# Lab notebook: a three-helix minibinder against a NUDIX domain

## The target and the starting point

The site has a single aromatic residue, a tryptophan on a helix. Around it lie greasy side chains, several acidic residues, and a short stretch of chain with exposed backbone. A binder here has to satisfy both grease and charge. The target is a NUDIX domain-containing protein from Chloroflexota; NUDIX enzymes typically hydrolyse nucleoside diphosphates linked to another group.

Target sequence: MNKHHHHKPSGLKTNKIGNETCVICGQVMYLDPKLVVAAIISDDNGIILVKRAIEPGVGKWSFPSGYVNRGETLESAMSREVMEECGIKVSVGWVSGLYSTEGNPIVLAVFNVDWLSGKLKVNDSETTDVRVFPINQLPDLAFEHDKNIIQDWVNNLEMRNVSR

The binder is a minibinder of 86 residues with three helices.

Starting design: GRRRRGRFIEVRGNRSQTRRELAEDILDALIRARRRGNFSLRVSFEGRRLSRRELIILIQSIAARRGIPPEDVAAYVADFRRFLRS

Structure prediction before any mutation:
Amino acid sequence: MNKHHHHKPSGLKTNKIGNETCVICGQVMYLDPKLVVAAIISDDNGIILVKRAIEPGVGKWSFPSGYVNRGETLESAMSREVMEECGIKVSVGWVSGLYSTEGNPIVLAVFNVDWLSGKLKVNDSETTDVRVFPINQLPDLAFEHDKNIIQDWVNNLEMRNVSR
Amino acid sequence: GRRRRGRFIEVRGNRSQTRRELAEDILDALIRARRRGNFSLRVSFEGRRLSRRELIILIQSIAARRGIPPEDVAAYVADFRRFLRS
């Protein structure tokens, strides 16, 4: 007799939110949300965006971003993804926002990220280009919500006092 | 506060201002400097300096909200960079 929860699942039901329930014992098996980190990285000219090579939004621009691996800190995941996609070393700063949408398993954490060193270059096959854009001249963005995310980040910058 | 003197316009930030308020003062000064021609801008604030990068982002955002054309915004940002280098 096998146990994770004392027997092999021979039948699982999915409820409306995607969780599975064992038909033998009634134990609920919770599905984890998918955690994605994204970086807003600025210099004197604007923000860094990457041009997508894969769906959704092939040929359009988005933040450097990626999934957090199990056991990885958010900051480590963010630094790793930026190096993979942009070829630069960064310092991960404050959380600009957390975003989720009903029915979407993704939870998106957006960070303000500081460029430490290195030159922009494409480092992976999921990206065809990387560039800096003035926030008043954004390119065609891959995701509808990214414009609002940028505005939230700008609002965060605006409302801080000058004094430190 | 901002001061105007001879060859340049000075913008001084203080502890009571938000970053948006300072960036609005800087943008106003950049507009005036261009209108008058050949004026320089100096920016200072109590305590430690604000990031030039962050101020440029805020100037771009404020100018866009005011409906300033992108080419004019680019010119104001270029002037801001030049003034801070000196």
């Amino acid at each position: 007799m096998n146990k994770h929860h004392h027997h092999k699942p021979s039948g699982l039901k999915t409820n409306k939110i995607g969780n599975e329930t064992c038909v033998i014992c009634g134990q609920v098996m919770y599905l984890d949300p998918k955690l994605v980190v994204a970086a807003i990285i600025s210099d004197d000219n604007g923000i860094i965006l990457v041009k997508r090579a894969i769906e959704p939004g092939v040929g359009k621009w988005s933040f450097p971003s990626g999934y957090v691996n199990r056991g990885e800190t958010l900051e480590s995941a963010m630094s790793r993804e930026v190096m993979e996609e942009c070829g630069i070393k960064v310092s991960v700063g404050w959380v600009s926002g957390l975003y989720s949408t009903e029915g979407n398993p993704i939870v998106l954490a957006v960070f303000n990220v500081d460029w430490l060193s290195g030159k922009l270059k494409v480092n992976d096959s999921e990206t065809t280009d990387v560039r800096v854009f003035p926030i008043n001249q954004l390119p065609d963005l891959a995701f509808e919500h990214d414009k609002n995310i940028i505005q939230d980040w700008v609002n965060n910058l605006e409302m801080r006092n000058v004094s430190r | 506060g901002r001061r105007r003197r001879g060859r340049f316009i000075e913008v001084r930030g203080n502890r009571s201002q938000t970053r948006r308020e300072l960036a609005e003062d800087i943008l106003d000064a950049l507009i005036r400097a261009r209108r008058r021609g050949n004026f320089s801008l100096r920016v200072s604030f109590e305590g430690r300096r604000l990031s030039r990068r962050e101020l440029i982002i805020l100037i771009q955002s404020i100018a866009a909200r005011r409906g300033i054309p992108p080419e004019d915004v680019a010119a104001y940002v270029a002037d801001f960079r030049r003034f801070l280098r000196s």

The tryptophan is the target's W153. In the starting model, the binder's I57, on helix 2, sat against it and against the target's S42, G46, I135 and L157. Nearby on the same helix, R53 formed a salt bridge with the target's D114, R52 paired with D44 and R65 with E158, while Q60 hydrogen-bonded to the backbone of N45 and I135. On helix 1, the backbone of R19 hydrogen-bonded to the backbone of E158. On helix 3, R81 hydrogen-bonded to N45 and to the backbone of D44.

All structures here are models, and every rise, fall or tie is a calculated estimate, not a measurement. Whether any of these designs really binds is unknown. Each step below was compared with the best design so far, called the reference, which at first was the starting design.

## Step 1: R to V at position 48

The change was R to V at position 48, in the loop between helices 1 and 2. Predicted affinity stayed about level, and the reference was kept. R48 had no lasting contact with the target, whereas V48 rested against the target's V162 and S163. Elsewhere, I57 lost its contacts with S42 and G46, and Q60 lost its hydrogen bond to the backbone of N45. A small greasy side chain plausibly suits V162, with the losses on helix 2 offsetting that benefit.

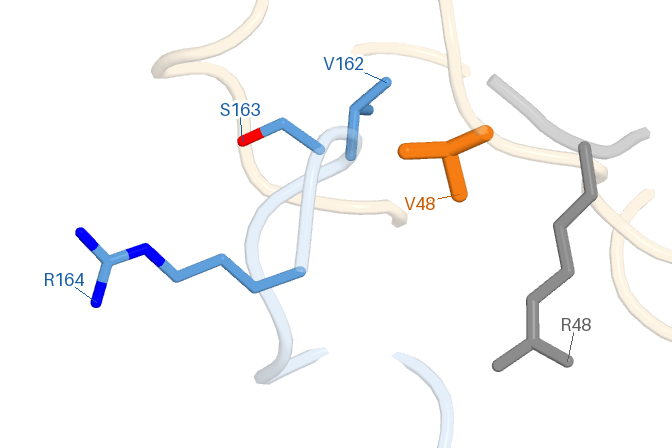
R to V at position 48, with the old side chain in gray, the new one in orange, and the target's V162, S163 and R164 in blue. These views use one predicted model apiece and draw its polar contacts as dashes; the text goes by what most predictions agree on, which may be fewer bonds.

## Step 2: R to Q at position 15

The change was R to Q at position 15, in the loop before helix 1. It came out behind in the prediction, and the reference stayed in place. Neither R15 nor Q15 held a steady contact with the target. I57 lost its contact with S42, and Q60 lost its hydrogen bonds to the backbone of N45 and I135. The change removed a positive charge, but the contacts do not show why that should matter here.

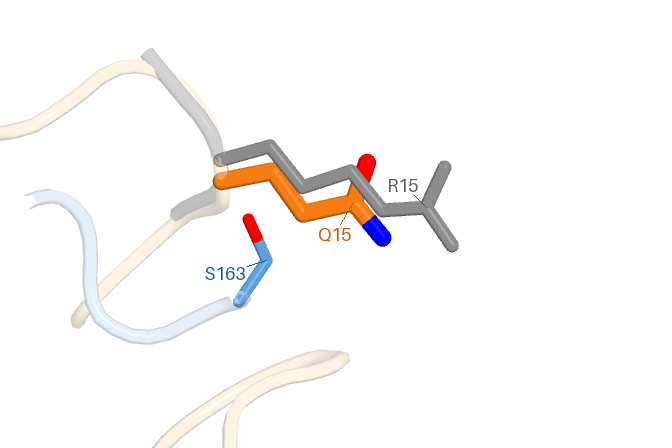
R to Q at position 15, drawn with the target's S163.

## Step 3: L to M at position 58 and A to I at position 64

Two changes on helix 2 were made together: L to M at position 58 and A to I at position 64. A large loss was predicted, so the reference did not move. L58 had sat against the target's L157 and E158, and A64 had come only marginally close to N136. With both changes, the model could not settle on a reliable placement of the binder, so there are no new contacts to read. Isoleucine is bulkier than alanine and may have crowded position 64, but the pair was not separated and neither change can be blamed alone.

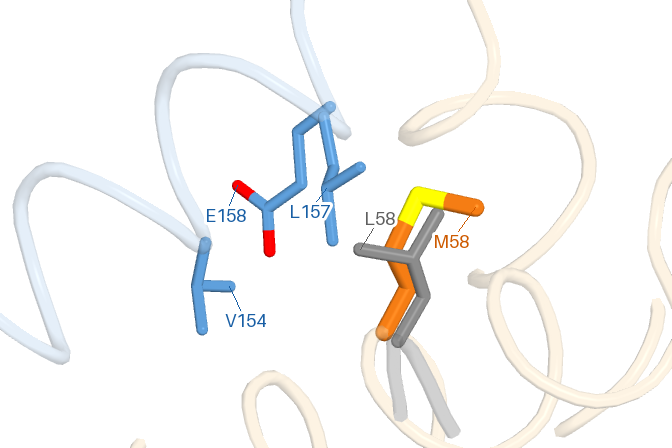
L to M at position 58, drawn with the target's V154, L157 and E158.

## Step 4: R to P at position 49

The change was R to P at position 49, in the loop leading to helix 2. It was computed to be strongly unfavorable, and the reference was retained. R49 had made no steady contact with the target, and with P49 the binder's position became uncertain. No lost contact accounts for this result, so its cause remains open.

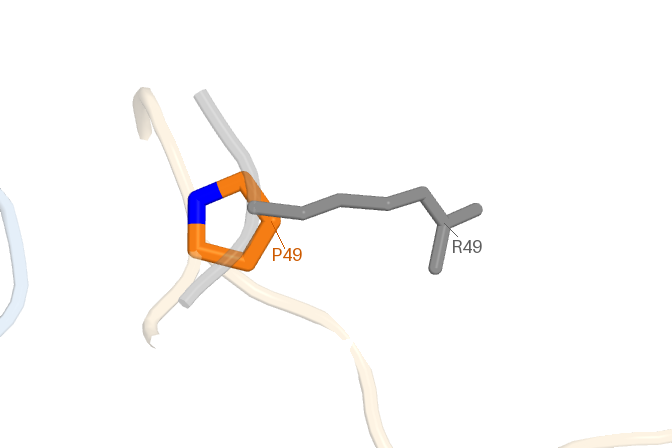
R to P at position 49, where no target residue is close enough to be drawn.

## Step 5: E to A at position 46 and R to K at position 53

E to A at position 46, in the loop, was combined with R to K at position 53, on helix 2. Together they are expected to reduce affinity, and the reference carried on unchanged. Neither E46 nor A46 had a steady target contact. R53 had hydrogen-bonded to S42, rested against S42 and D43, and bridged to D114. K53 kept the salt bridge and the contact with D43, but its hydrogen bond went to the backbone of S42 instead. R48 gained a contact with S163, while I57 lost S42 and Q60 lost the backbone of N45. Lysine keeps the positive charge but has fewer hydrogen-bonding groups than arginine, which may have weakened this corner; the part played by position 46 is unknown.

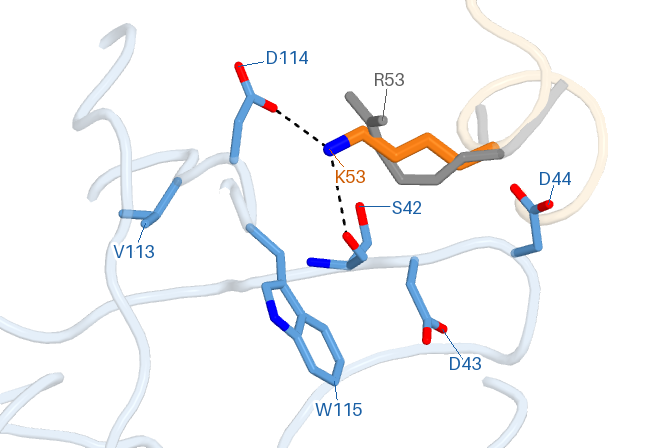
R to K at position 53, drawn with the target's S42, D43, D44, V113, D114 and W115.

## Step 6: R to Q at position 15 and R to E at position 20

R to Q at position 15 returned, now joined by R to E at position 20 on helix 1. Predicted affinity fell by a large margin, and the reference held. R20 had lain against the target's E158. With the pair in place, no trustworthy pose emerged. R to Q at position 15 had cost less when made alone, which points to E20 as a likely source of the additional loss: it would put a negative charge beside the negative E158.

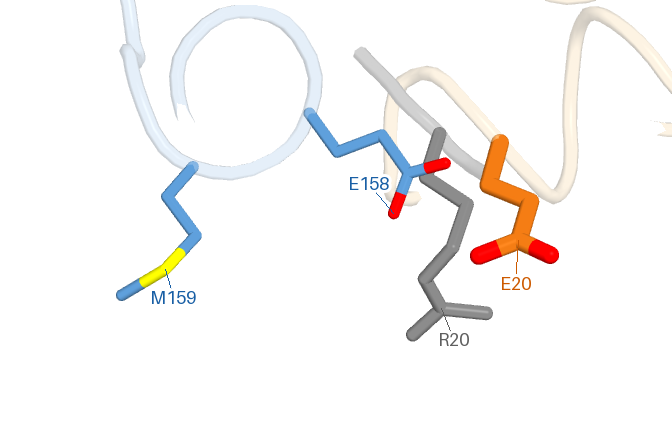
R to E at position 20, drawn with the target's E158 and M159.

## Step 7: I to H at position 56

The change was I to H at position 56, on helix 2. A large drop was predicted, and the reference remained as it was. I56 had rested against the target's D44; with H56 the binder's placement was no longer dependable. Histidine's flat, polar ring may not fill the space that suited isoleucine's branched side chain, though one contact with D44 hardly explains so large an effect.

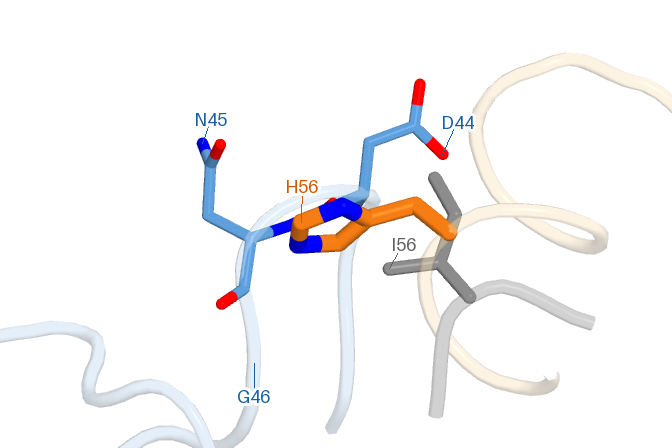
I to H at position 56, with the variant laid onto the earlier design's pose and the target's D44, N45 and G46 drawn.

## Step 8: G to E at position 47 and R to P at position 49

Two neighboring loop changes were combined: G to E at position 47 and R to P at position 49. The prediction put the result about even with the reference, which was not replaced. None of the side chains involved, old or new, had a steady target contact. Q60 lost its hydrogen bonds to the backbone of N45 and I135, without a clear predicted cost. P49 was therefore tolerated here, unlike in step 4. E47 may have compensated for it, but E47 was not tried alone and the contacts do not show how.

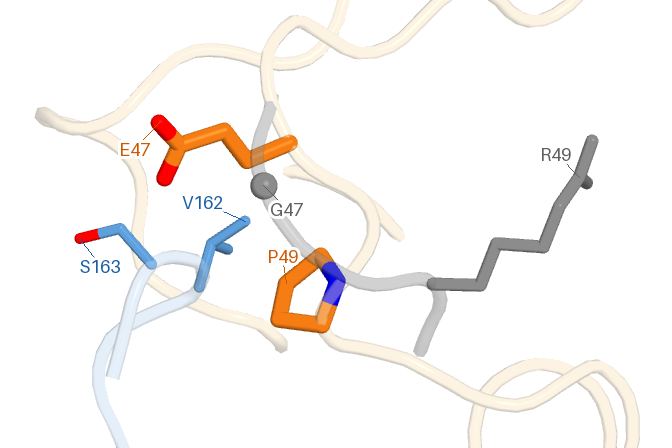
G to E at position 47 and R to P at position 49, drawn with the target's V162 and S163.

## Step 9: F to H at position 80

The change was F to H at position 80, on helix 3. It was computed to be highly unfavorable, leaving the reference in place. F80 had no steady contact with the target, and with H80 the model gave no secure pose. Since the target was not involved directly, F80 may instead support the binder's own fold, where a polar ring would be a poor substitute for a greasy one.

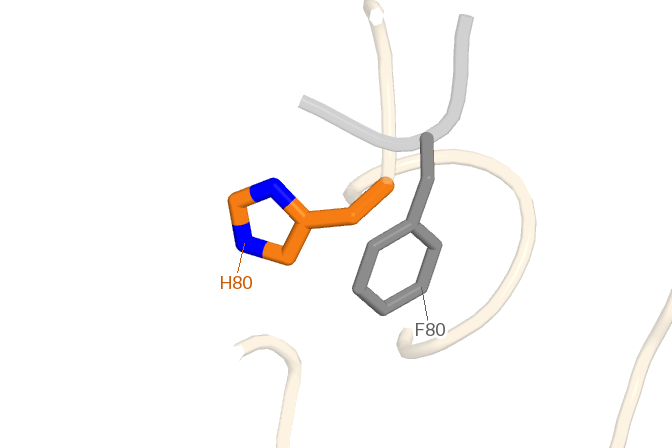
F to H at position 80, where no target residue is close enough to be drawn.

## Step 10: I to L at position 56

The change was I to L at position 56. Here too the predicted loss was large, and the reference stood. The contact between I56 and the target's D44 could not be traced further, because the binder with L56 had no reliable placement. Leucine is as greasy as isoleucine and the same size, but branches at a different point. Together with step 7, this suggests that side-chain shape matters at position 56, not greasiness alone.

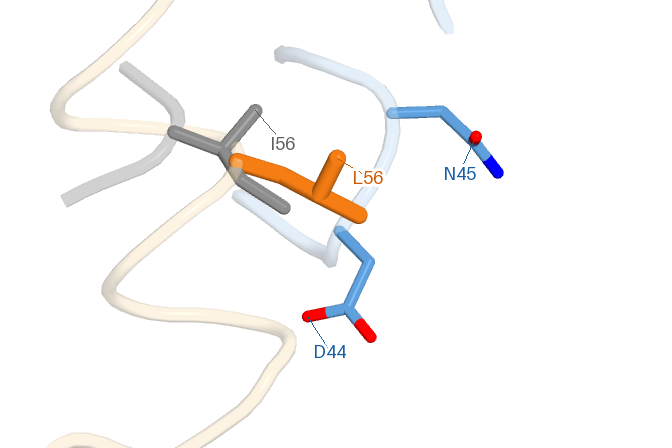
I to L at position 56, with the variant laid onto the earlier design's pose and the target's D44 and N45 drawn.

## Step 11: R to V at position 48 and R to K at position 81

R to V at position 48 was tried again, this time with R to K at position 81 on helix 3. The pair is expected to enhance affinity, and this design became the new reference. V48 rested against V162. K81 kept the hydrogen bonds that R81 had made to N45 and to the backbone of D44, and also lay against D44. Lysine's positive charge suits that acidic neighbor. V48 alone had been about neutral, so K81 probably contributed, but it was not tested by itself.

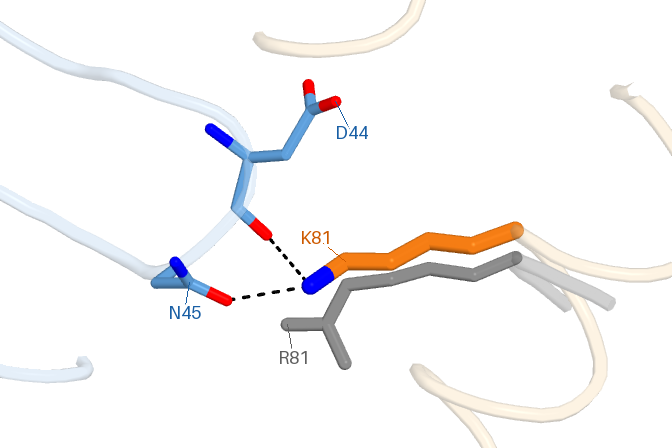
R to K at position 81, drawn with the target's D44 and N45.

## Step 12: L to Y at position 58 and P to S at position 70

Starting from the new reference, L to Y at position 58 was paired with P to S at position 70, on helix 3. The combination came out far behind in the prediction, and the reference was kept. On paper Y58 gained contacts: it touched V154, L157 and E158, and hydrogen-bonded to N161 and to the backbone of L157 and E158. S70 still met Q137, as P70 had. R19 also gained a contact with N161, and E54 a hydrogen bond to it. However, the whole binder shifted. R15 lost S163, and the backbone hydrogen bonds from Q17 to V162 and from R19 to R160 were lost. The larger tyrosine may have forced that shift, though the two changes were not separated.

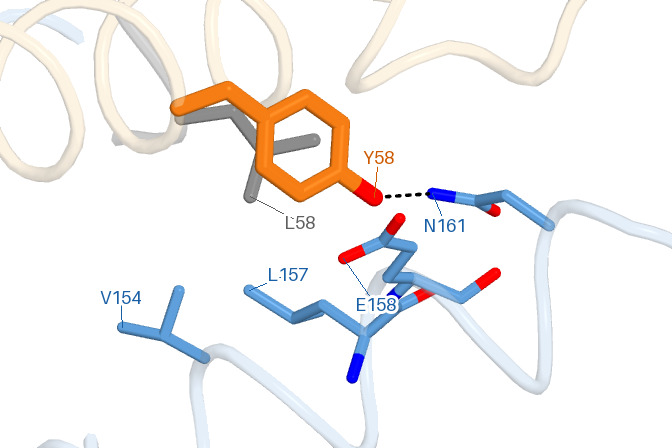
L to Y at position 58, drawn with the target's V154, L157, E158 and N161.

## Step 13: S to A at position 61

The change was S to A at position 61, on helix 2. A gain was predicted, and this design became the reference. S61 had sat at the edge of contact with the target's I135, V154 and E158; A61 stayed just within reach of I135 and V154. I57 lost its contact with L157. The contacts alone do not explain a gain, but a small nonpolar side chain plausibly sits more comfortably beside I135 and V154 than a polar one.

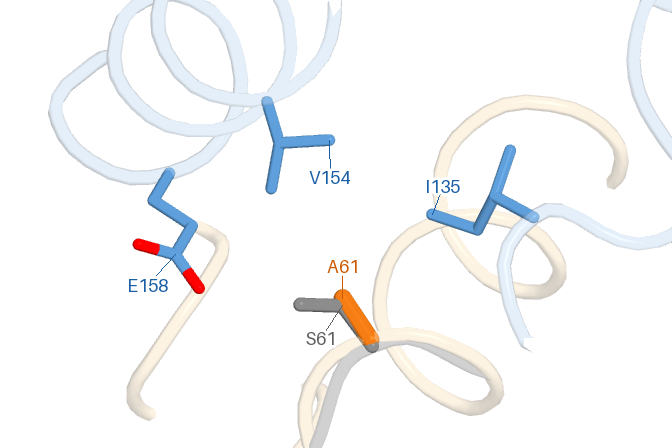
S to A at position 61, drawn with the target's I135, V154 and E158.

## Step 14: L to F at position 22 and F to H at position 80

L to F at position 22, on helix 1, was joined with F to H at position 80. The pair was predicted to lower affinity, and the reference was unchanged. F22 still rested against V162, as L22 had, and H80, like F80, had no steady target contact. R49 gained a backbone hydrogen bond with V162 and contacts with S163 and R164. Against that, V48 lost S163, and K81 lost both its contact with D44 and its hydrogen bond to that residue's backbone. H80 had also fared badly alone, in step 9, so it may account for some of the loss; the effect of F22 was not isolated.

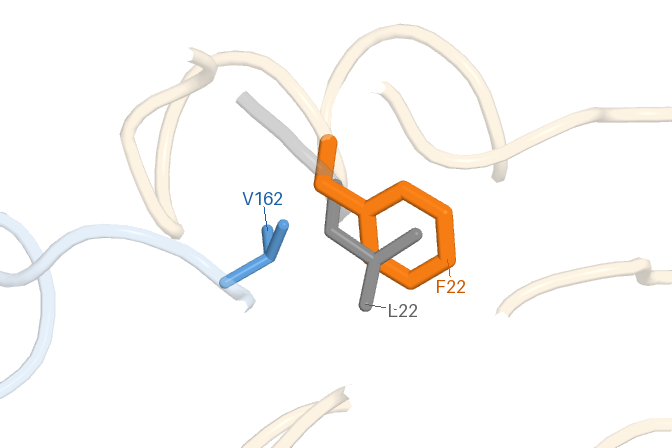
L to F at position 22, drawn with the target's V162.

## Step 15: L to I at position 50

The change was L to I at position 50, in the loop before helix 2. The prediction showed no clear difference, and the reference remained. L50 had rested against the target's V162, while I50 only just reached it. Both side chains are greasy and equal in size, which may be why the weaker contact carried no visible cost.

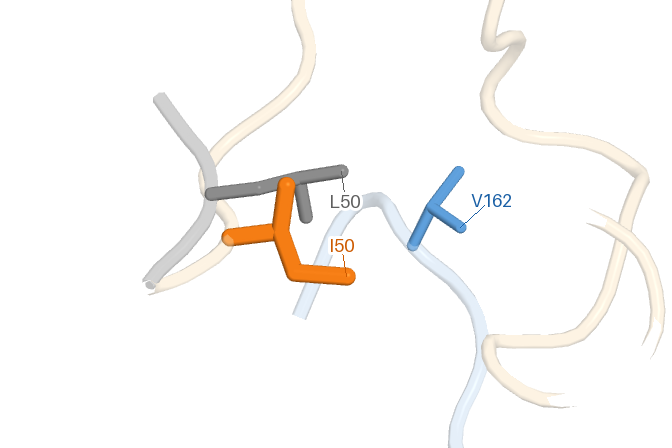
L to I at position 50, drawn with the target's V162.

## The final design

The best design overall was the one from step 13. It carries three changes from the start: R to V at position 48, S to A at position 61, and R to K at position 81. Its predicted affinity is far above that of the starting design, and its modelled interface is confident.

Final design: GRRRRGRFIEVRGNRSQTRRELAEDILDALIRARRRGNFSLRVSFEGVRLSRRELIILIQAIAARRGIPPEDVAAYVADFKRFLRS

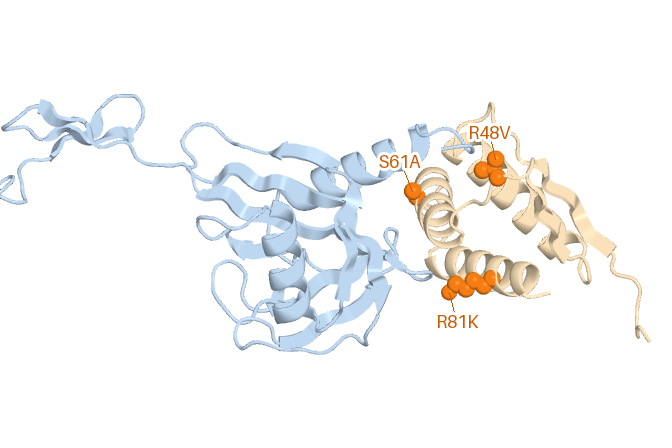
The whole final complex, with the target in pale blue, the binder in pale orange, and the side chains that differ from the start as orange spheres.

## What this target wants from a binder

The predictions favor a helix 2 that brings grease and positive charge together. In the final model, I57 meets W153, I135, S42 and G46, while L58 covers L157 and E158. I57 was never varied, so its importance is inferred from its contacts. Position 56 favors isoleucine: both histidine and leucine were predicted to be much worse. Position 58 appears to favor leucine, although methionine and tyrosine were each tried only alongside another change. At position 61, small and nonpolar was favored over serine.

The target's acidic residues favor positive partners. R52 faces D44, R53 faces D114 and R65 faces E158, and arginine looks preferable to lysine at position 53, with the doubt that position 46 changed too. At position 81, lysine did well next to D44, though only in company with V48. A negative residue at position 20, facing E158, is best avoided, even though it was tested only together with a change at position 15.

Along V162, the predictions favor the backbone pairing of Q17 and modest greasy side chains: L22, V48, and either leucine or isoleucine at position 50. Positions without target contacts still deserve care. Histidine at position 80 was unfavorable alone and in a pair, and proline at position 49 was harmful alone but tolerated beside E47. Finally, step 12 warns against counting contacts: a larger side chain can gain several and still come out behind if the rest of the binder shifts.